The target is a bacterial protein containing the N-terminal domain of the type II secretion system protein GspE. Its site is a mostly helical surface where aromatic side chains lie among charged ones.

Target sequence: MDEFAFAFDGSSGTRDGQIARARKHGLDFVDLDSIRPLLAESIERWRLGETFLAEWPIVPIKLEGDVLHVGVADPLEDEAKRYLTFYFEVGKVVDVLVVEDALRNHLAERAKVA

Starting design, a 92-residue minibinder: SNLTPEEKRAVKKELQTLMKKLVATDIDVPEKNFSEEQLQAIKKEAQKLYRKMEREKEKAEDPQIKENISLVLLQIRFLLKAIDEKIAELRQ

A model of the two together, with the target as the first chain:
């Protein structure tokens, strides 16, 4: 029943919705509220201003080797990944889904500290 | 292009540095409070840089260098858009 799947699908505003979207797109889901120490490190490590975040609403979560994991409300297109790879001077960007409200709250906090 | 790997890395780093400078031109931060005159000046410098980067992209033979320049061009377009929106806000 497509309506049931649709009603559960696509909502970036809920945890369950994003978990379902992550599975559909082959992405990981990350609960931003569960990684606050990493988010505090992210703010210090990567300075991102409001104009940048308006175009690229992302949070850098973790750098493992040359792979940067970025939290997003929606999966990134290939061009966005190429831009971010270039900007962050890393070998690869991997997107992970997060809840939209949690991302928005973090980005607002990030802008005050930057 | 017959650039050595070292020369290609140096060009990439210069473009990344330029990208960082363009992103650091954040005209919406409250502390900066740009006037329309200042925004117009930034806009003209960004347009001048855009034309320079277009010429550099035309001259470049290496596909990766061309791609990196295209990413810089994209950022300049973002900056120009942000400037126009801010000027429109000021004029009300």
């Amino acid at each position: 029943m497509d309506e049931f799947a649709f009603a559960f699908d696509g909502s970036s505003g809920t945890r369950d919705g994003q978990i379902a979207r992550a599975r559909k797109h082959g992405l990981d889901f990350v609960d931003l509220d569960s990684i606050r120490p990493l988010l505090a490190e992210s703010i210090e490590r990567w300075r991102l201003g409001e104009t940048f975040l308006a175009e690229w609403p992302i949070v850098p979560i973790k750098l493992e080797g040359d792979v940067l994991h970025v939290g997003v409300a929606d999966p990134l297109e290939d061009e966005a990944k190429r831009y971010l790879t270039f900007y962050f001077e890393v070998g690869k960007v991997v997107d992970v889904l997060v809840v939209e409200d949690a991302l928005r709250n973090h980005l607002a906090e990030r802008a005050k500290v930057a | 292009s017959n650039l050595t790997p070292e020369e290609k890395r140096a060009v990439k780093k210069e473009l990344q540095t330029l990208m960082k400078k363009l992103v650091a031109t954040d005209i919406d931060v409250p502390e900066k409070n740009f006037s329309e005159e200042q925004l117009q000046a930034i806009k003209k410098e960004a347009q001048k840089l855009y034309r320079k980067m277009e010429r550099e992209k035309e001259k470049a033979e290496d596909p990766q260098i061309k791609e990196n320049i295209s990413l810089v061009l994209l950022q300049i377009r973002f900056l120009l858009k942000a400037i126009d929106e801010k000027i429109a806000e000021l004029r009300q």

The binder's first and third helices face the site. All structures and outcomes here are computed predictions, not laboratory measurements. Each mutant is made from, and compared with, the best design so far, called the baseline. Residues belong to the binder unless marked as the target's.

## Mutant 1

Val23 rests against target Phe52 and Tyr87, Ile27 grazes target Thr51, and Phe78 lies on target Glu55 and Trp56. What do p.Val23Ile, p.Ile27Gln and p.Phe78Ile do?

They are predicted to destabilize the complex severely, leaving no reliable placement for the binder. Isoleucine may crowd a space that fits valine, though any of the substitutions could be responsible.

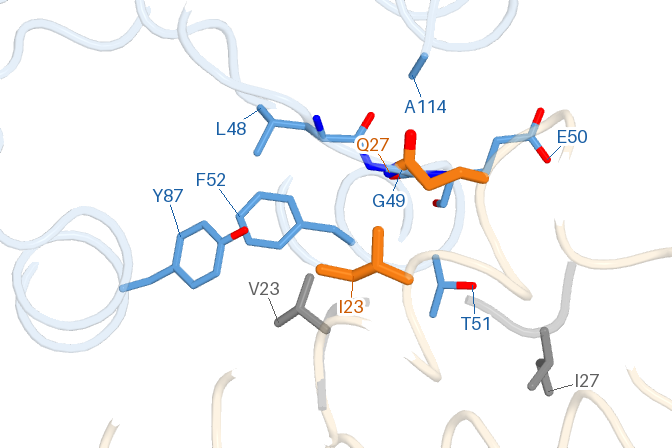
Substitutions p.Val23Ile and p.Ile27Gln overlaid on the baseline pose near target Thr51, Phe52 and Tyr87, with old side chains gray, new ones orange and target residues blue. In every panel, a dashed line is a polar contact in that particular model; a bond that most other predictions lack is treated as absent in the text.

## Mutant 2

Lys13 forms a salt bridge with target Glu89, Asp28 skims target Glu50 and Thr51, and Phe78 meets target Glu55 and Trp56. How does a mutant with p.Lys13Glu, p.Asp28Ser and p.Phe78His fare?

Predicted affinity decreases sharply, and the docking is uncertain. The charge reversal probably turns attraction to target Glu89 into repulsion, while histidine offers a more polar packing surface.

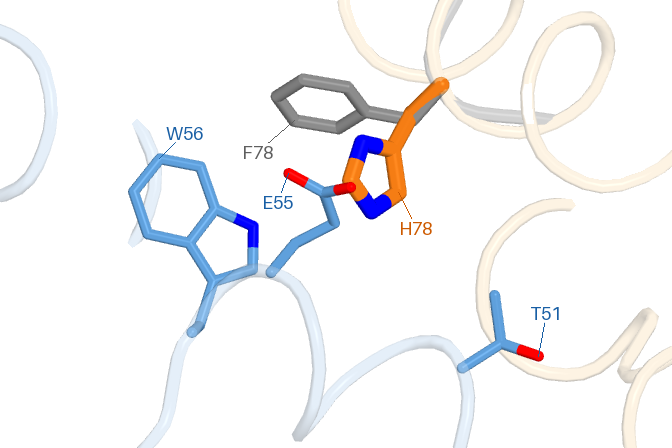
Substitution p.Phe78His on the baseline pose, beside target Thr51, Glu55 and Trp56.

## Mutant 3

Lys20 touches target Tyr87 and pairs with target Glu89. Leu71 sits against target Arg82, Tyr83 and Phe86, and Gln75 hydrogen-bonds to that Tyr83. What follows from p.Lys20Gln, p.Leu71Glu and p.Gln75Glu?

The mutant is predicted to bind far worse, with no trustworthy arrangement of the chains. Burying a carboxylate against aromatic rings at position 71 is likely costly, and neutral Gln20 cannot keep a salt bridge.

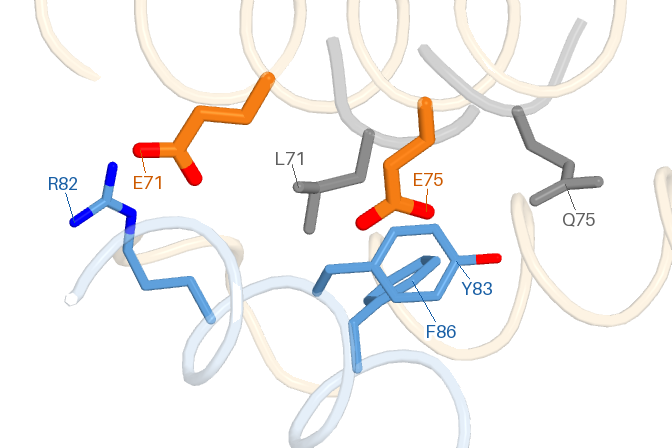
Substitutions p.Leu71Glu and p.Gln75Glu on the baseline pose, with target Arg82, Tyr83 and Phe86.

## Mutant 4

Lys12 and Leu15 only brush target Phe86, while Gln75 hydrogen-bonds to target Tyr83. What is the effect of p.Lys12Gln, p.Leu15Phe and p.Gln75Pro?

Predicted binding is greatly reduced, and no clear interface emerges. Proline is a natural suspect: it lacks the backbone amide hydrogen that a helix uses, and its side chain cannot replace glutamine's hydrogen bond.

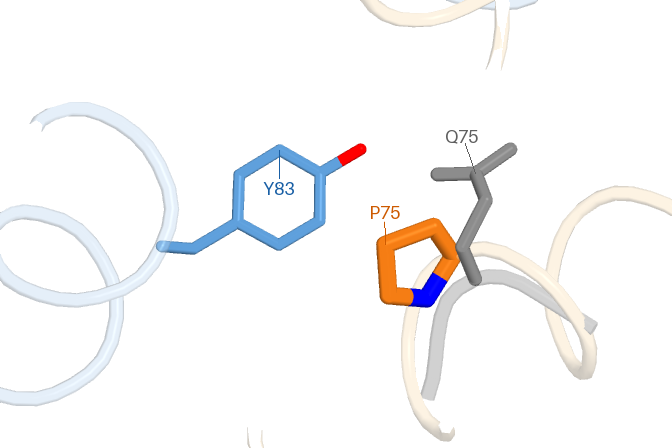
Substitution p.Gln75Pro superimposed on the baseline pose, next to target Tyr83.

## Mutant 5

Ile27 lightly touches target Thr51, as Leu74 does target Glu79 and Tyr83, while Leu71 nestles against target Arg82, Tyr83 and Phe86. How do p.Ile27Met, p.Leu71Asn and p.Leu74Met affect the complex?

Together they are predicted to diminish binding greatly, and the binder's position is unresolved. Polar asparagine plausibly makes a poor cover for the rings that Leu71 shields.

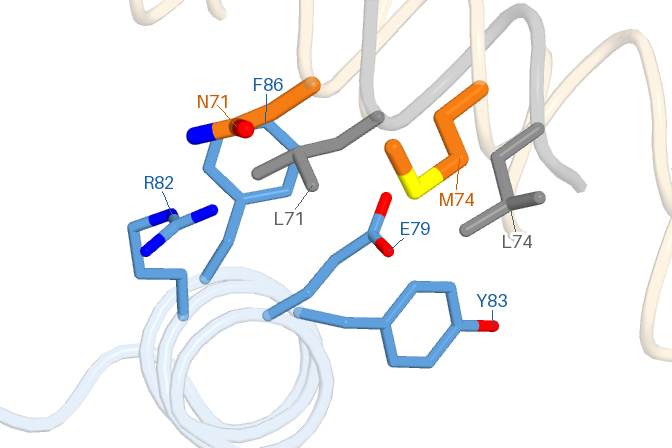
Substitutions p.Leu74Met and p.Leu71Asn on the baseline pose, facing target Glu79, Arg82, Tyr83 and Phe86.

## Mutant 6

Val23 contacts target Phe52 and Tyr87, Glu67 makes a salt bridge with target Arg82, and Phe78 contacts target Glu55 and Trp56. What happens with p.Val23Met, p.Glu67Trp and p.Phe78Trp?

Predicted affinity decreases steeply, without a dependable model of the complex. Every replacement is larger, which may hold the helices off the target, and the charge pairing at position 67 is no longer possible.

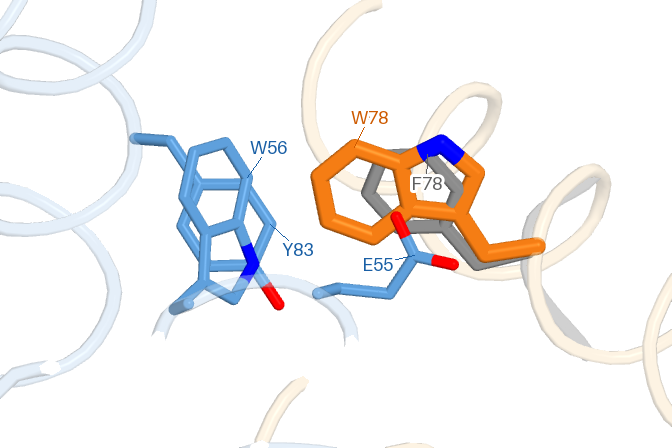
Substitution p.Phe78Trp on the baseline pose, near target Glu55, Trp56 and Tyr83.

## Mutant 7

Gln16 lies against target Phe86 and Glu89, hydrogen-bonding to the former's backbone. Lys20 engages target Tyr87 and Glu89, and Val72 grazes target Phe86. What comes of p.Gln16Arg, p.Lys20Phe and p.Val72Thr?

This combination is predicted to bind much worse, and its contacts cannot be read reliably. Phenylalanine cannot form lysine's salt bridge, and the longer arginine may miss the backbone hydrogen bond.

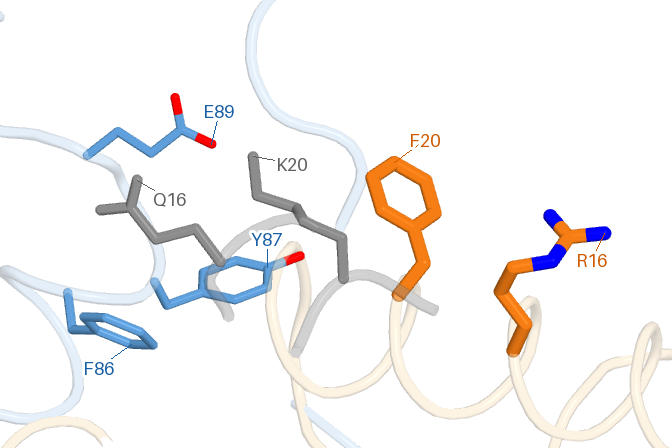
Substitutions p.Gln16Arg and p.Lys20Phe on the baseline pose, with target Phe86, Tyr87 and Glu89.

## Mutant 8

Leu15 and Lys81 make marginal contact with target Phe86 and Glu55, respectively, and Leu71 covers target Arg82, Tyr83 and Phe86. Where do p.Leu15Gln, p.Leu71Arg and p.Lys81Arg lead?

They are predicted to destabilize the complex strongly, with no settled binding mode. Arg71 would bring positive charge close to target Arg82, a likely source of repulsion. The starting design remains the baseline.

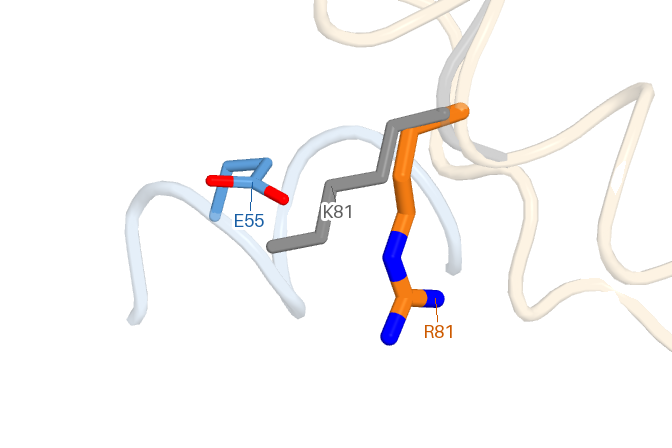
Substitution p.Lys81Arg overlaid on the baseline pose, beside target Glu55.

## Mutant 9

Met19 leans on target Tyr83 and Phe86, while Glu31 in the first helix and Glu54 in the second make no lasting target contact. What results from p.Met19Ala, p.Glu31His and p.Glu54Gln?

Predicted binding is greatly improved, and this mutant becomes the baseline. His31 hydrogen-bonds to target Glu50 and touches target Ala114, while Ala19 only brushes target Phe86 and Tyr87. Ile27 now reaches target Arg47 and Leu48, and Val72 settles against target Phe86.

Trimming methionine may let the helices seat more closely, and histidine replaces an acid that could repel target Glu50. Gln54 still makes no steady contact, but the gain cannot be assigned to any single substitution.

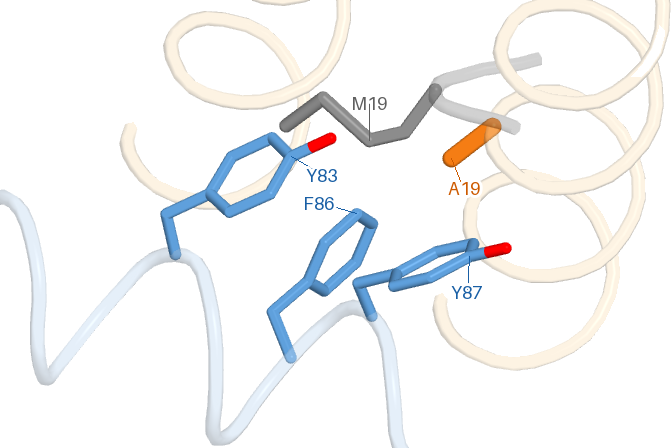
Substitution p.Met19Ala with target Tyr83, Phe86 and Tyr87.

## Mutant 10

In this baseline, Val23 meets target Tyr87, Ile27 meets target Arg47 and Leu48, and Leu71 still covers target Arg82, Tyr83 and Phe86. What do p.Val23Ala, p.Ile27Leu and p.Leu71Ile change?

The mutant is predicted to bind far worse and finds no convincing orientation. Since the replacements are all hydrophobic, shape probably matters: alanine shortens a side chain, and exchanging leucine and isoleucine moves a branch point.

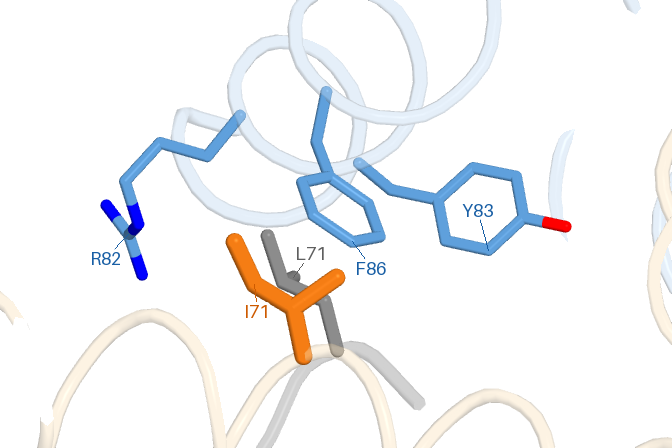
Substitution p.Leu71Ile on the baseline pose, against target Arg82, Tyr83 and Phe86.

## Mutant 11

Asp26 skims target Gly49 and Thr51, Leu71 contacts target Arg82, Tyr83 and Phe86, and Gln75 hydrogen-bonds to target Tyr83. How does the complex respond to p.Asp26Phe, p.Leu71Phe and p.Gln75Glu?

Predicted affinity decreases, so the baseline stays. Phe26 rests on target Gly49, Phe71 keeps leucine's partners, and Glu75 both hydrogen-bonds to and lies against target Tyr83. However, His31 loses its bond to target Glu50, Val72 loses its packing with target Phe86, and Glu67, now pressed against target Arg82, approaches the like-charged target Glu79. The added bulk may shift the binder enough to disturb distant contacts.

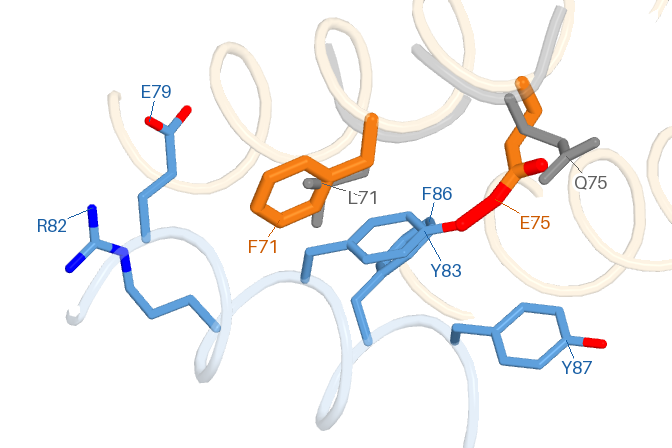
Substitutions p.Leu71Phe and p.Gln75Glu among target Glu79, Arg82, Tyr83 and Phe86.

## Mutant 12

Glu67 pairs with target Arg82, Leu74 now lies against target Trp56 and Glu79, and Lys81 rests on target Thr51. What is expected of p.Glu67His, p.Leu74Val and p.Lys81Arg?

These substitutions are predicted to diminish binding sharply, leaving the interface in doubt. Histidine cannot supply the salt bridge's negative charge, and valine may fall short of target Trp56.

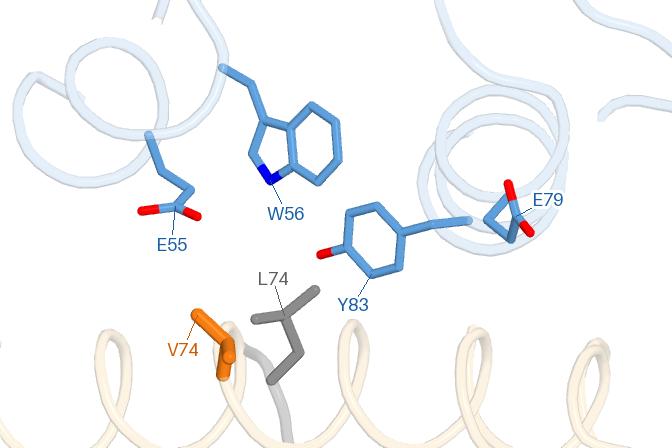
Substitution p.Leu74Val with target Glu55, Trp56, Glu79 and Tyr83.

## Mutant 13

Lys13 pairs with target Glu89, Val72 touches target Phe86, and Phe78 now sits among target Thr51, Phe52, Glu55 and Trp56. How do p.Lys13Asp, p.Val72Tyr and p.Phe78Trp play out?

Predicted binding is heavily reduced, and the binder cannot be placed with confidence. An acid at position 13 may again repel target Glu89, while the larger side chains could overfill their spaces.

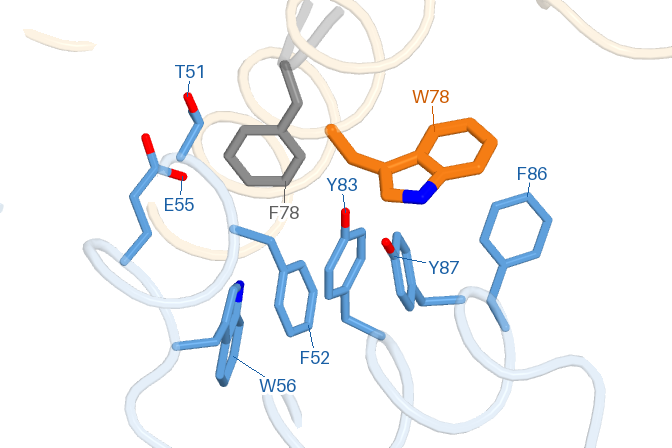
Substitution p.Phe78Trp amid target Thr51, Phe52, Glu55 and Trp56.

## Mutant 14

Glu67 and Gln75 make polar links to target Arg82 and Tyr83, respectively, and Phe78 contacts target Thr51, Phe52, Glu55 and Trp56. What do p.Glu67Gln, p.Gln75Leu and p.Phe78Leu bring?

Predicted affinity decreases by a wide margin, with no credible docking. Losing the salt bridge and hydrogen bond is a plausible cause, and this mutant cannot reveal the separate effect of Leu78.

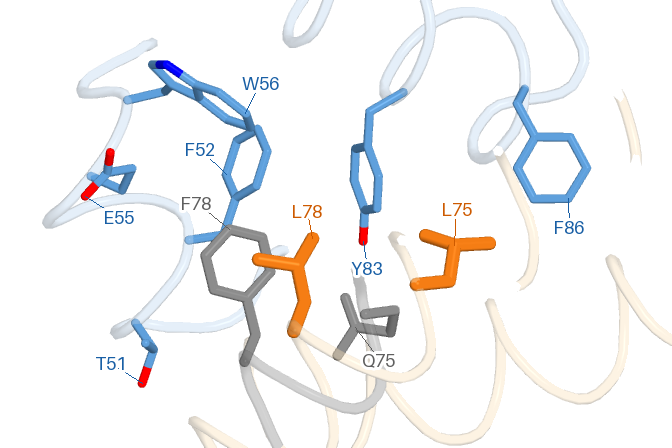
Substitutions p.Phe78Leu and p.Gln75Leu on the baseline pose, near target Phe52, Trp56 and Tyr83.

## Mutant 15

Pro30 grazes target Glu50, Ala82 grazes target Thr51, and Phe78 lies among target Thr51, Phe52, Glu55 and Trp56. What happens with p.Pro30Ala, p.Phe78Leu and p.Ala82Gly?

The mutant is predicted to bind better and becomes the baseline. Ala30 rests against target Glu50, Leu78 fits against target Thr51, Phe52 and Trp56, and Gly82 still only skims target Thr51. Asp26 gains hydrogen bonds to the backbone of target Glu50 and Thr51, and Ala19 settles onto target Tyr87, although Ile27 loses target Leu48.

Removing proline may let the first helix adjust to the target's surface, with the smaller side chains making room. Leu78 is evidently tolerated here, which suggests that mutant 14 suffers from its other substitutions or that leucine needs these companions.

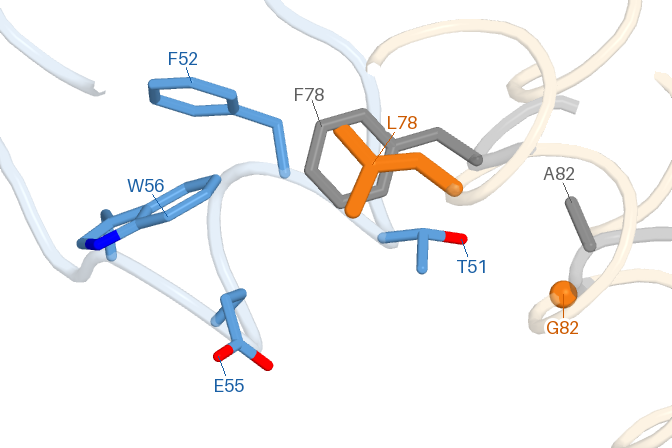
Substitutions p.Phe78Leu and p.Ala82Gly beside target Thr51, Phe52, Glu55 and Trp56.

## Mutant 16

Val23 now touches target Leu48 and Tyr87, Asp26 hydrogen-bonds to target Glu50 and Thr51, and Glu67 pairs with target Arg82. What follows from p.Val23Leu, p.Asp26Gly and p.Glu67Asn?

They are predicted to destabilize the complex greatly, and no reliable structure results. Glycine has no side chain to accept hydrogen bonds and asparagine has no charge, so the loss probably reflects missing polar anchors, perhaps with crowding by Leu23.

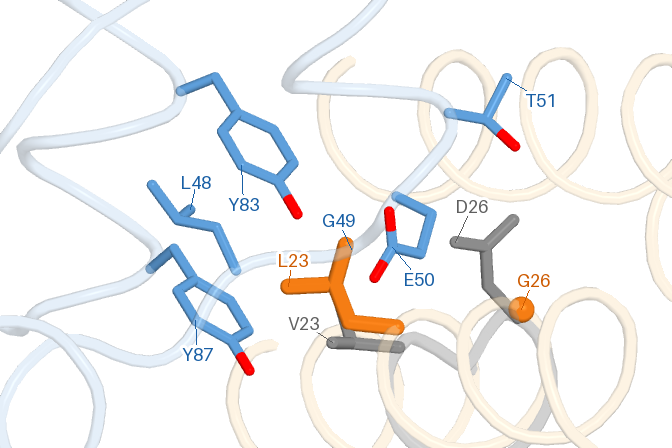
Substitutions p.Val23Leu and p.Asp26Gly on the baseline pose, near target Leu48, Glu50, Thr51 and Tyr87.

## What the target wants

Mutant 15 is the best design overall, predicted to bind far better than the start. It carries p.Met19Ala, p.Pro30Ala, p.Glu31His, p.Glu54Gln, p.Phe78Leu and p.Ala82Gly.

Final sequence: SNLTPEEKRAVKKELQTLAKKLVATDIDVAHKNFSEEQLQAIKKEAQKLYRKMQREKEKAEDPQIKENISLVLLQIRLLLKGIDEKIAELRQ

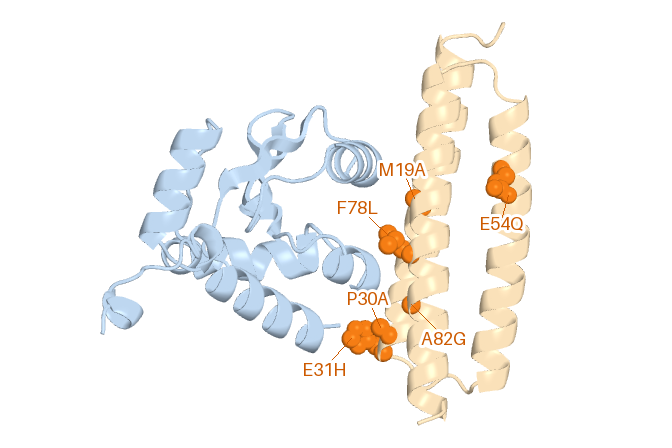
The whole final complex, with the target pale blue, the binder pale orange and side chains that differ from the start as orange spheres.

The predictions favor closely fitting aliphatic side chains over the target's aromatic patch of Phe52, Trp56, Tyr83, Phe86 and Tyr87. The binder's first helix supplies Leu15, a small Ala19 and Val23, and its third supplies Leu71, Val72, Leu74 and Leu78.

Around that core they favor complementary charges: Lys13 and Lys20 for target Glu89, Glu67 for target Arg82, and Lys81 for target Glu55. Hydrogen bonds complete the fit, joining Gln16 to the backbone of target Phe86, Gln75 to target Tyr83, Asp26 to target Glu50 and Thr51, and His31 to target Glu50.

Because the substitutions always come in groups, preferences at single positions remain inferences. With that caution, the predictions favor avoiding acids at position 13, polar or charged residues at 71, proline at 75, tryptophan at 78, loss of the acid at 67, and any side chain larger or smaller than valine at 23.